# A nanobody against Marinomonas enamine/imine deaminase

The nanobody covered a surface of the Marinomonas enamine/imine deaminase formed by an N-terminal strand, the end of a helix with its adjoining loop, and a largely hydrophobic C-terminal tail.

Target sequence: MLHSIETKLAPSESEICSQAIKSGSWVFLSGQIPLLVESNTLLDGSIEEQTAQVFRNLENIAKASGGSLSDVVKLTIYLKNMANLAEFNREMVKHFQDPLPARAVISVAALPMNAELEVEAIMMIADPAWALAVT

Starting nanobody: QLQLVESGGGLVQPGGSLRLSCEASGFISDVYVDAWYRQAPGKQRELVAFIFPYGEAEYADSVKGRFTISRDNAKNTVYLQMNSLRPEDTAIYYCAKAVRRRTEKPEKYWGKGTPVTVSS

Here is the predicted structure of the unmutated complex.
């Protein structure tokens, strides 16, 4: 069965897609651009600041699924300009611990709202049986 | 400091209904699952139901079809609707939250319990 993940702490377009879909242990997160939830506008800042906002959005969705960014197994990164990769990498590594997720980085002609970057993720969330064991 | 407070327990006749509430005081994030447990006199504490933040729930076989776990995120409250109650459901009911922080080791926080007695 598919479960739609929803949180008010991340940008939403609920009429056209879910923020994420969980099927069994797998969670597929919608691509995130550096939108600010309150204003529904792109964060105006450095690539590092924009990257941090993207990962805040992804983290909030991950938490709504019962996980966190530590459960991410795959990232796909879309950049309008590959010259921004070094700045993206400097911020990205702050959000993950070893083992790092698998990833792909792709240069694209355009992104929604003329964003400079977008990130989508796949997560795997373990069965809660261990967390629920009586001690 | 996070505290969980159960309410809604009491004495009810067989076939009756109760709704238990678990309200969290203080702010908490990173909830992995919310759960209800119960412990009858002389028995081990057992899992009754759990719910993910997105609403997927699982139940012990003994309560399937009779109990429903739910969440109200606005009130930071978790519920257990108990219908068609039986004397075997008599127990102290505990809510719990399993919390995942940045570590791999989840922490579990317990309420103090609310007694439920199903008796004529």
């Amino acid at each position: 069965m598919l479960h739609s993940i929803e949180t008010k702490l991340a940008p939403s377009e609920s009429e056209i897609c879910s923020q994420a879909i969980k099927s069994g242990s797998w969670v597929f997160l919608s691509g995130q651009i550096p939108l600010l939830v309150e204003s529904n506008t792109l964060l105006d800042g450095s690539i590092e600041e924009q990257t941090a906002q993207v990962f805040r959005n992804l983290e909030n969705i991950a938490k709504a699924s019962g996980g966190s960014l530590s459960d991410v197994v795959k990232l796909t990164i879309y950049l309008k300009n590959m010259a921004n990769l070094a700045e993206f990498n400097r911020e990205m590594v702050k959000h993950f611990q070893d083992p790092l997720p698998a990833r792909a980085v792709i240069s694209v002609a355009a992104l929604p709202m003329n964003a400079e970057l977008e990130v989508e993720a796949i997560m795997m969330i373990a069965d809660p049986a261990w967390a629920l064991a009586v001690t | 400091q996070l505290q969980l407070v159960e309410s809604g327990g009491g004495l009810v006749q067989p076939g009756g209904s109760l709704r238990l509430s678990c309200e969290a005081s203080g702010f908490i994030s990173d909830v992995y699952v919310d759960a209800w447990y119960r412990q009858a006199p002389g028995k081990q504490r057992e899992l009754v139901a759990f719910i993910f933040p997105y609403g997927e729930a699982e139940y012990a076989d003994s309560v399937k079809g009779r109990f429903t776990i739910s969440r109200d995120n606005a009130k930071n409250t978790v519920y257990l609707q108990m219908n068609s109650l039986r004397p075997e459901d008599t127990a102290i009911y505990y809510c719990a939250k399993a919390v995942r922080r940045r570590t791999e080791k989840p922490e579990k926080y317990w309420g103090k319990g609310t007694p439920v007695t199903v008796s004529s």

All structures and binding changes came from a structure prediction model, and none was measured. Numbering runs sequentially along each chain rather than by an antibody scheme, and every swap was in the binder.

## CDR2 and the N-terminal strand

The model suggested that Tyr54Trp/Glu56Asn left affinity lower than at the start. Binder Tyr54 had rested against target His3, Ile5, Lys22 and Ser65 and hydrogen-bonded to Lys22 and Ala64, while binder Glu56 formed a salt bridge with that lysine. The mutant could not be placed reliably, so either added bulk or lost charge might have been responsible.

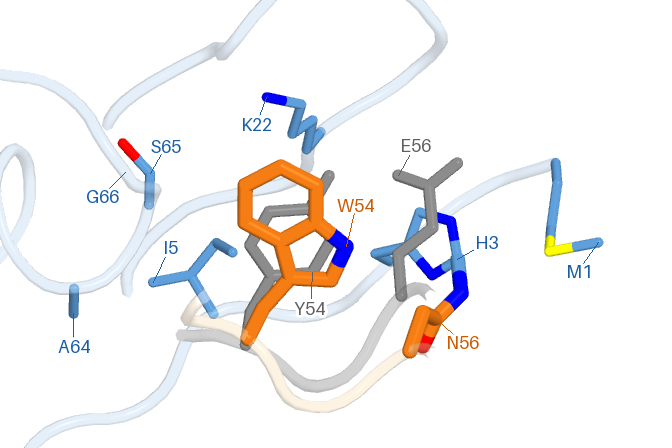
Tyr54Trp/Glu56Asn near target His3, Lys22 and Ala64, with old side chains gray, new ones orange and target residues blue. These views use one predicted model apiece and draw its polar contacts as dashes; some don't hold up in repeat predictions, and the text doesn't count them.

## Along the C-terminal tail

Lys108Leu improved predicted binding and became the running best. The lysine had hydrogen-bonded to the backbone of target Ala131 and Ala133, whereas leucine only grazed Ala131 and Leu132. An uncharged side chain may have suited this nonpolar stretch, but the contacts alone did not explain the gain.

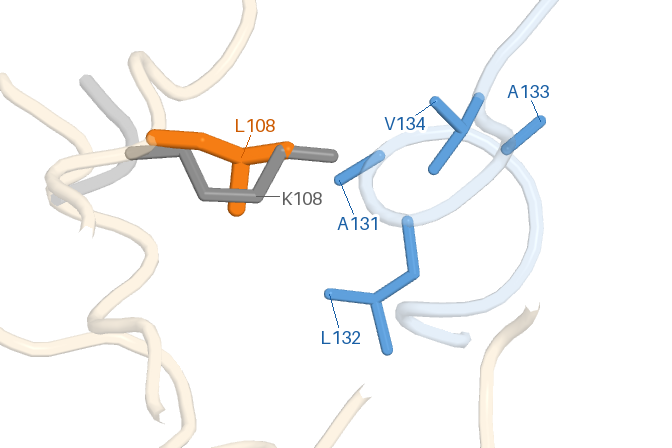
Lys108Leu beside target Ala131, Leu132 and Ala133.

The predicted effect of Val33Leu/Phe50Met was that binding got much weaker. Both original side chains had packed against target Pro128 and Leu132, and the mutant had no dependable pose. Since both replacements were also hydrophobic, this patch probably required a particular shape.

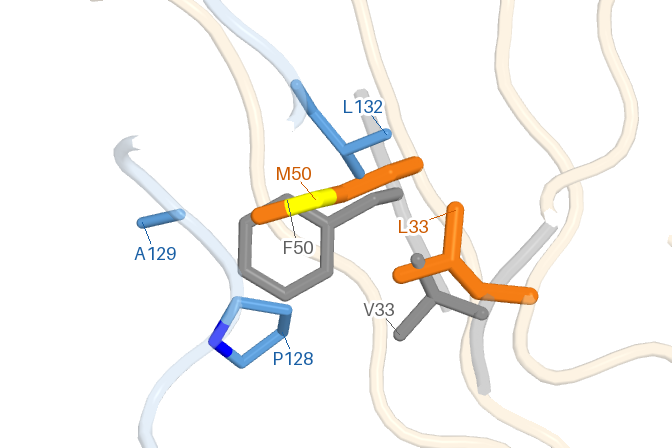
Val33Leu/Phe50Met beside target Pro128 and Leu132.

## Around the helix end and neighboring loops

Next came Ser29Phe/Tyr54Trp, which was predicted to hurt binding badly. Binder Ser29 had only brushed target Lys63, while binder Tyr54 had bridged the strand and helix. With no trustworthy pose, the recurring tryptophan was a suspect, although this pair did not isolate it.

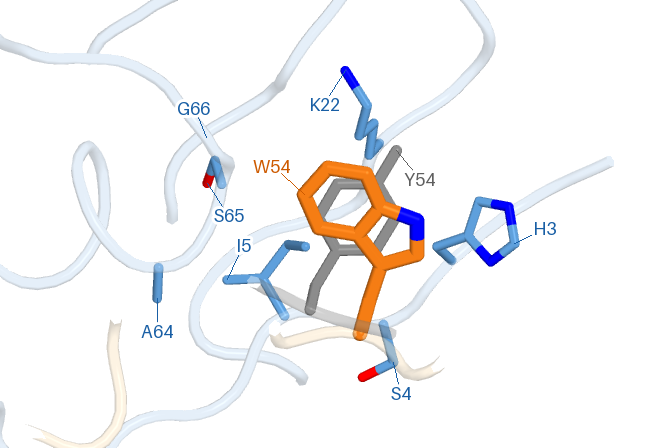
Tyr54Trp among target His3, Ile5, Lys22 and Ala64.

As for Arg100Asn/Thr103Phe, modelled binding improved, and both swaps were kept. Binder position 100 traded a salt bridge with target Asp71 for a hydrogen bond to the Gly66 backbone. Binder Thr103 had scarcely reached target Ser70, whereas the larger phenylalanine lay against target Asp98. Binder Tyr32 also shifted its packing from target Ile125 and Pro128 to Ala126 and Leu132, so no single contact could be credited.

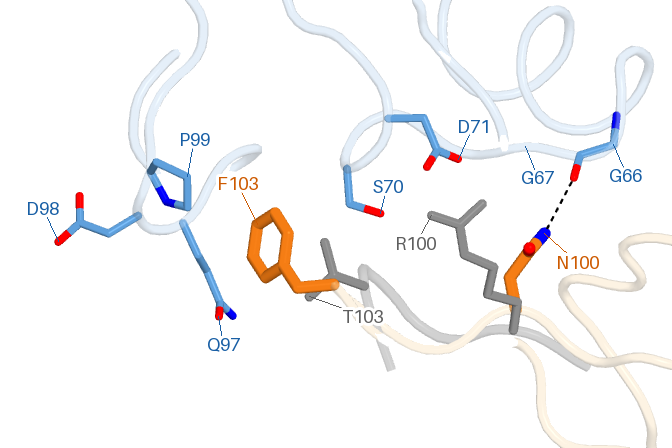
Arg100Asn/Thr103Phe near target Gly66, Asp71 and Asp98.

The model suggested that Tyr54Ser/Glu56Asn raised affinity, and this mutant became the running best. Serine gave up most of the ring's contacts but kept the backbone-to-backbone hydrogen bond with target Ala64. Binder Asn56 bonded to the target's Ser4 backbone, and binder Glu58 took over the bond to target His3. Because Asn56 had also accompanied the unfavorable tryptophan, a small residue at 54 plausibly helped the loop settle.

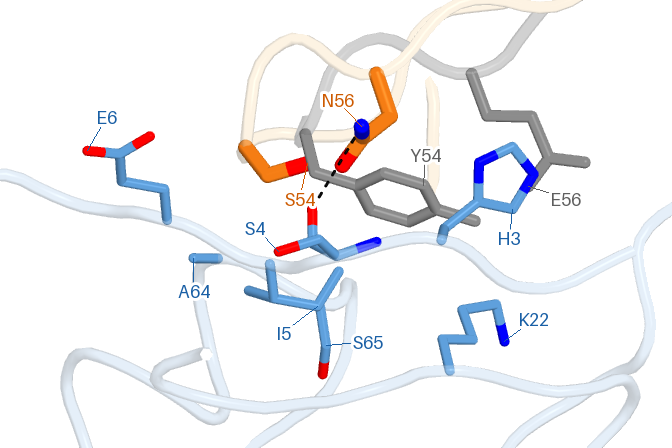
Tyr54Ser/Glu56Asn near target His3, Ser4 and Ala64.

Ser54Trp greatly weakened predicted binding. Serine had sat against target Ala64, and its replacement left no credible pose. This swap isolated the tryptophan and suggested that its double ring was too bulky for a site that had accommodated serine and tyrosine.

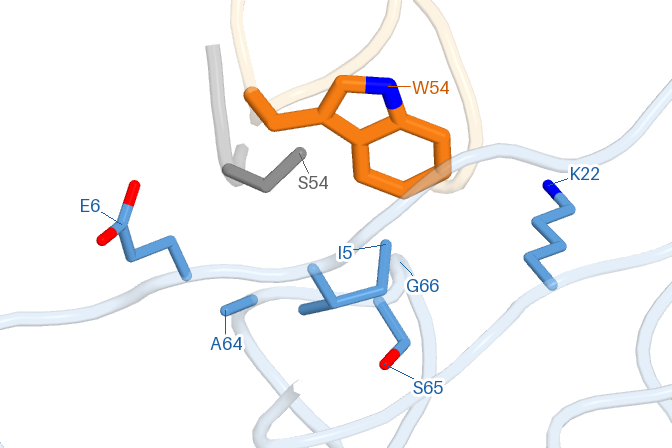
Ser54Trp near target Ile5, Lys22 and Ala64.

The predicted effect of Asp30Asn was stronger binding, and the swap was carried forward. The aspartate's initial salt bridge with target Lys63 had already lapsed, and asparagine only skimmed that lysine. Elsewhere, binder Asn56 gained packing against target His3. Shedding an unpaired charge may have helped, but the contacts offered little explanation.

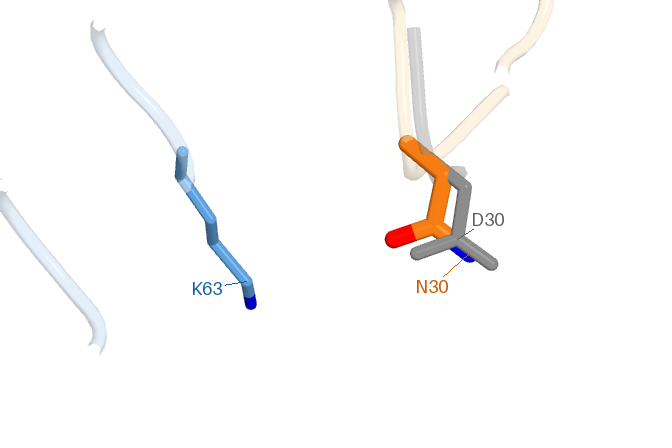
Asp30Asn beside target Lys63.

## CDR3 between the loops and the tail

Consider Asn100His/Arg102Ser, which left predicted binding about the same and was not kept. Histidine preserved the hydrogen bond to target Asp71 and added packing against Gly67. Binder Arg102 had bonded to the backbone of target Ser70, Gln97, Asp98 and Pro99, whereas serine reached only Ser70. New packing elsewhere, including binder Phe103 against target Ser70, may have offset that loss.

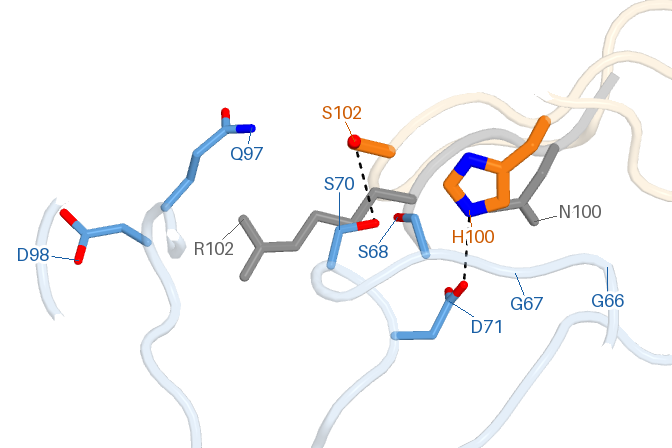
Asn100His/Arg102Ser near target Gly67, Ser70 and Asp71.

With Arg102Tyr/Lys105Ala, computed binding suffered heavily. Binder Lys105 had lain along target Trp130 and Ala131 and bonded to the Ala133 backbone. The mutant, lacking two long, positive side chains, could not be placed with confidence. Losing the arginine had just been tolerated, so tyrosine's ring or the missing lysine seemed the likelier cause.

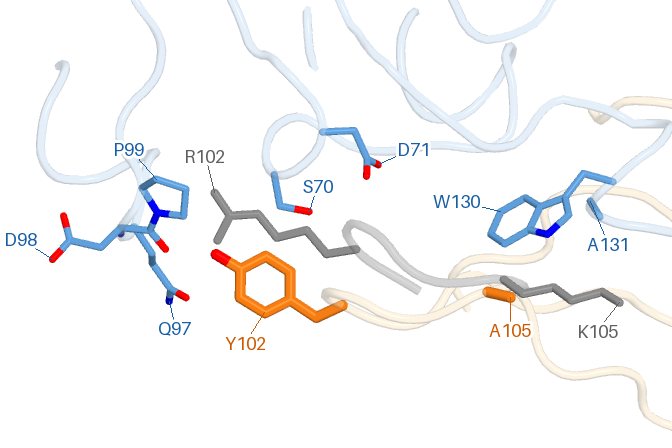
Arg102Tyr/Lys105Ala laid onto the earlier design's pose, near target Ser70, Asp98 and Trp130.

The model suggested that Glu104Pro/Pro106Val left affinity far lower. Binder position 104 remained at the fringe of target Trp130, while valine at 106 kept contact with target Ala131 but lost Ala126. Proline restricts the backbone, so adding one and removing another may have disturbed the loop more than these modest contact changes implied.

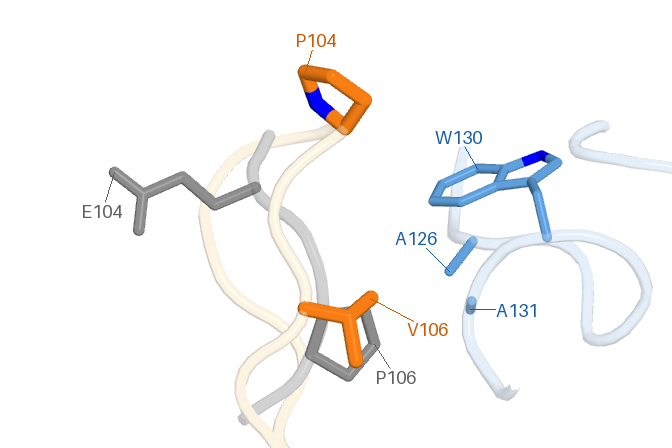
Glu104Pro/Pro106Val near target Ala126, Trp130 and Ala131.

Asn100Thr/Glu104Val sharply weakened modelled binding. Threonine lost the hydrogen bond to target Asp71 and hardly reached Gly66 and Gly67, while valine, like glutamate, only grazed target Trp130. Arginine, asparagine and histidine at binder position 100 had each found a polar partner, so its absence here was a plausible cost. However, this mutant also shared the loss of binder Glu104 with the previous one.

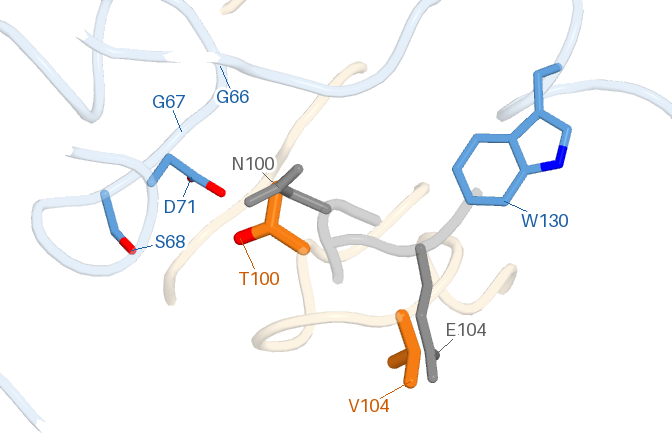
Asn100Thr/Glu104Val near target Gly66, Asp71 and Trp130.

## CDR1 where the loop meets the tail

The predicted effect of Tyr32Arg/Asn100Thr was much weaker binding. Binder Tyr32 had nestled among target Gly66, Ala126 and Ala131 and hydrogen-bonded to the Ala126 backbone. No reliable pose emerged. A charge may have been unwelcome among those small, uncharged residues, but the asparagine that bonded to target Asp71 was gone too.

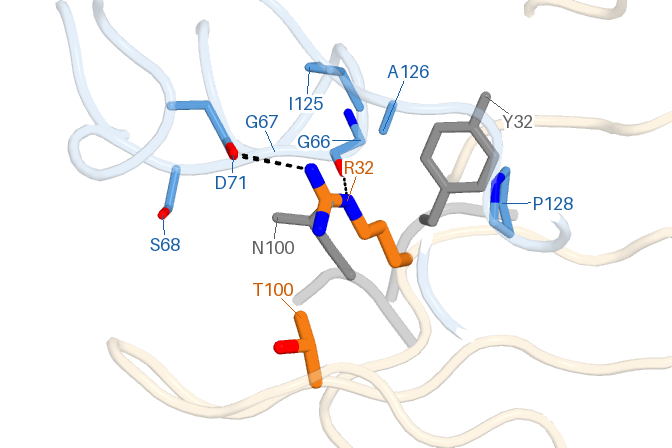
Tyr32Arg/Asn100Thr near target Gly66, Asp71 and Ala126.

Then came Tyr32Phe/Pro106Tyr, which was predicted to hurt binding severely. Phenylalanine retained the ring's packing and added target Pro128, but lost the bond to Ala126. The new tyrosine touched target Ala126 and Ala131, as proline had. The missing hydroxyl at 32, the loss of proline's rigidity, or both could have accounted for the drop.

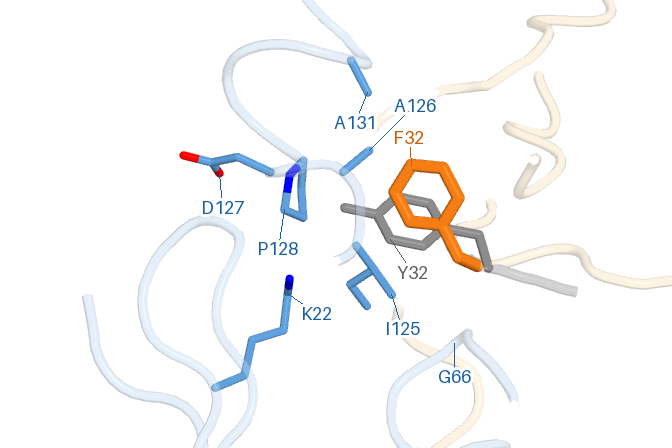
Tyr32Phe among target Gly66, Ala126, Pro128 and Ala131.

On the matter of Tyr32Lys/Val33Leu, expected binding suffered greatly. A flexible, charged chain replaced the ring, and a longer side chain replaced the valine against target Leu132. The pose was uncertain, and since binder Leu33 had appeared in an earlier unfavorable pair, lysine could not take all the blame with certainty.

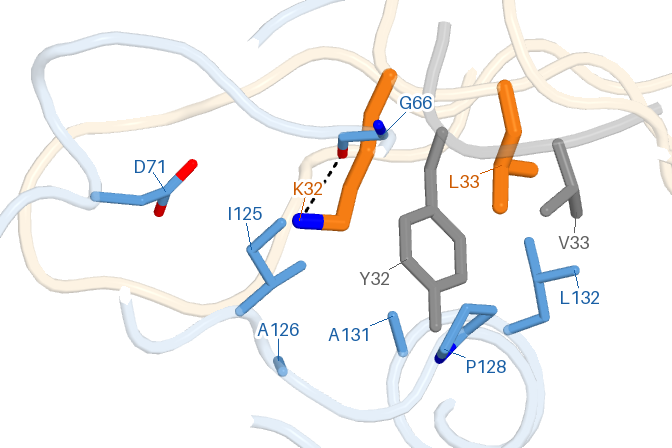
Tyr32Lys/Val33Leu near target Ala126, Ala131 and Leu132.

The model suggested that Tyr32Ile alone left affinity far lower. Isoleucine made only glancing contact with target Lys22, Gly66, Ala126 and Ala131 and lost the Ala126 hydrogen bond. Binder Ser54 also lost its bond to target Ala64. Hydrophobicity apparently could not substitute for tyrosine's reach and polar tip.

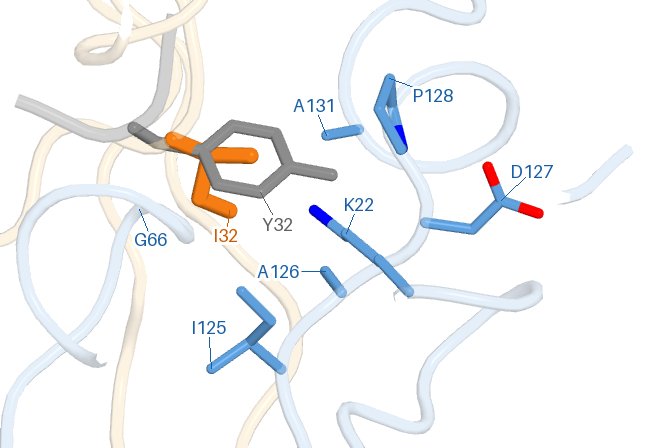
Tyr32Ile among target Gly66, Ala126 and Ala131.

## The whole interface

The best design carried Asp30Asn/Tyr54Ser/Glu56Asn/Arg100Asn/Thr103Phe/Lys108Leu and was predicted to bind far better than the start, in a confidently modelled pose.

Final sequence: QLQLVESGGGLVQPGGSLRLSCEASGFISNVYVDAWYRQAPGKQRELVAFIFPSGNAEYADSVKGRFTISRDNAKNTVYLQMNSLRPEDTAIYYCAKAVNRRFEKPELYWGKGTPVTVSS

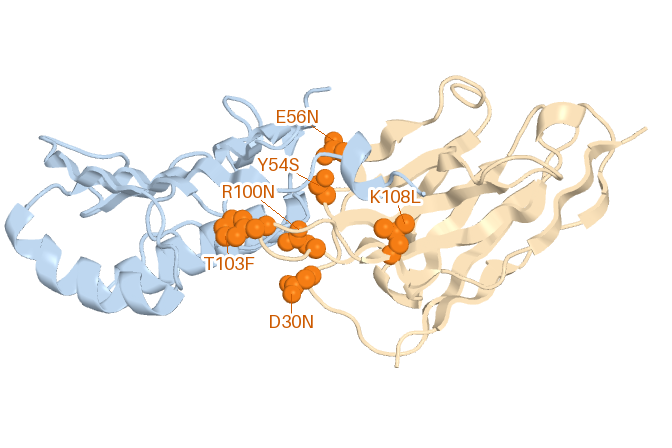
The final complex, with the target pale blue, the binder pale orange and the changed side chains as orange spheres.

Along the target's tail, the predictions favored binder Tyr32, which combined packing with a hydrogen bond to target Ala126. Binder Val33, Tyr37, Leu47 and Phe50 gathered around target Leu132, with binder Lys105 and Pro106 against target Ala131. At the binder's margins, neutral Asn30 and Leu108 each outperformed a charged predecessor.

Against the strand and helix, the predictions favored small, polar binder Ser54 and Asn56 as a pair, both bonding to target backbone. In CDR3, they favored a hydrogen-bonding residue at 100, within reach of target Asp71, together with an aromatic ring at 103.

The clearest choices to avoid in the binder were tryptophan at 54 and isoleucine at 32. Other replacements of Tyr32, reshaping of the hydrophobic contacts at 33 and 50, threonine at 100, and changes from 104 to 106 were also disfavored, though only ever in paired swaps.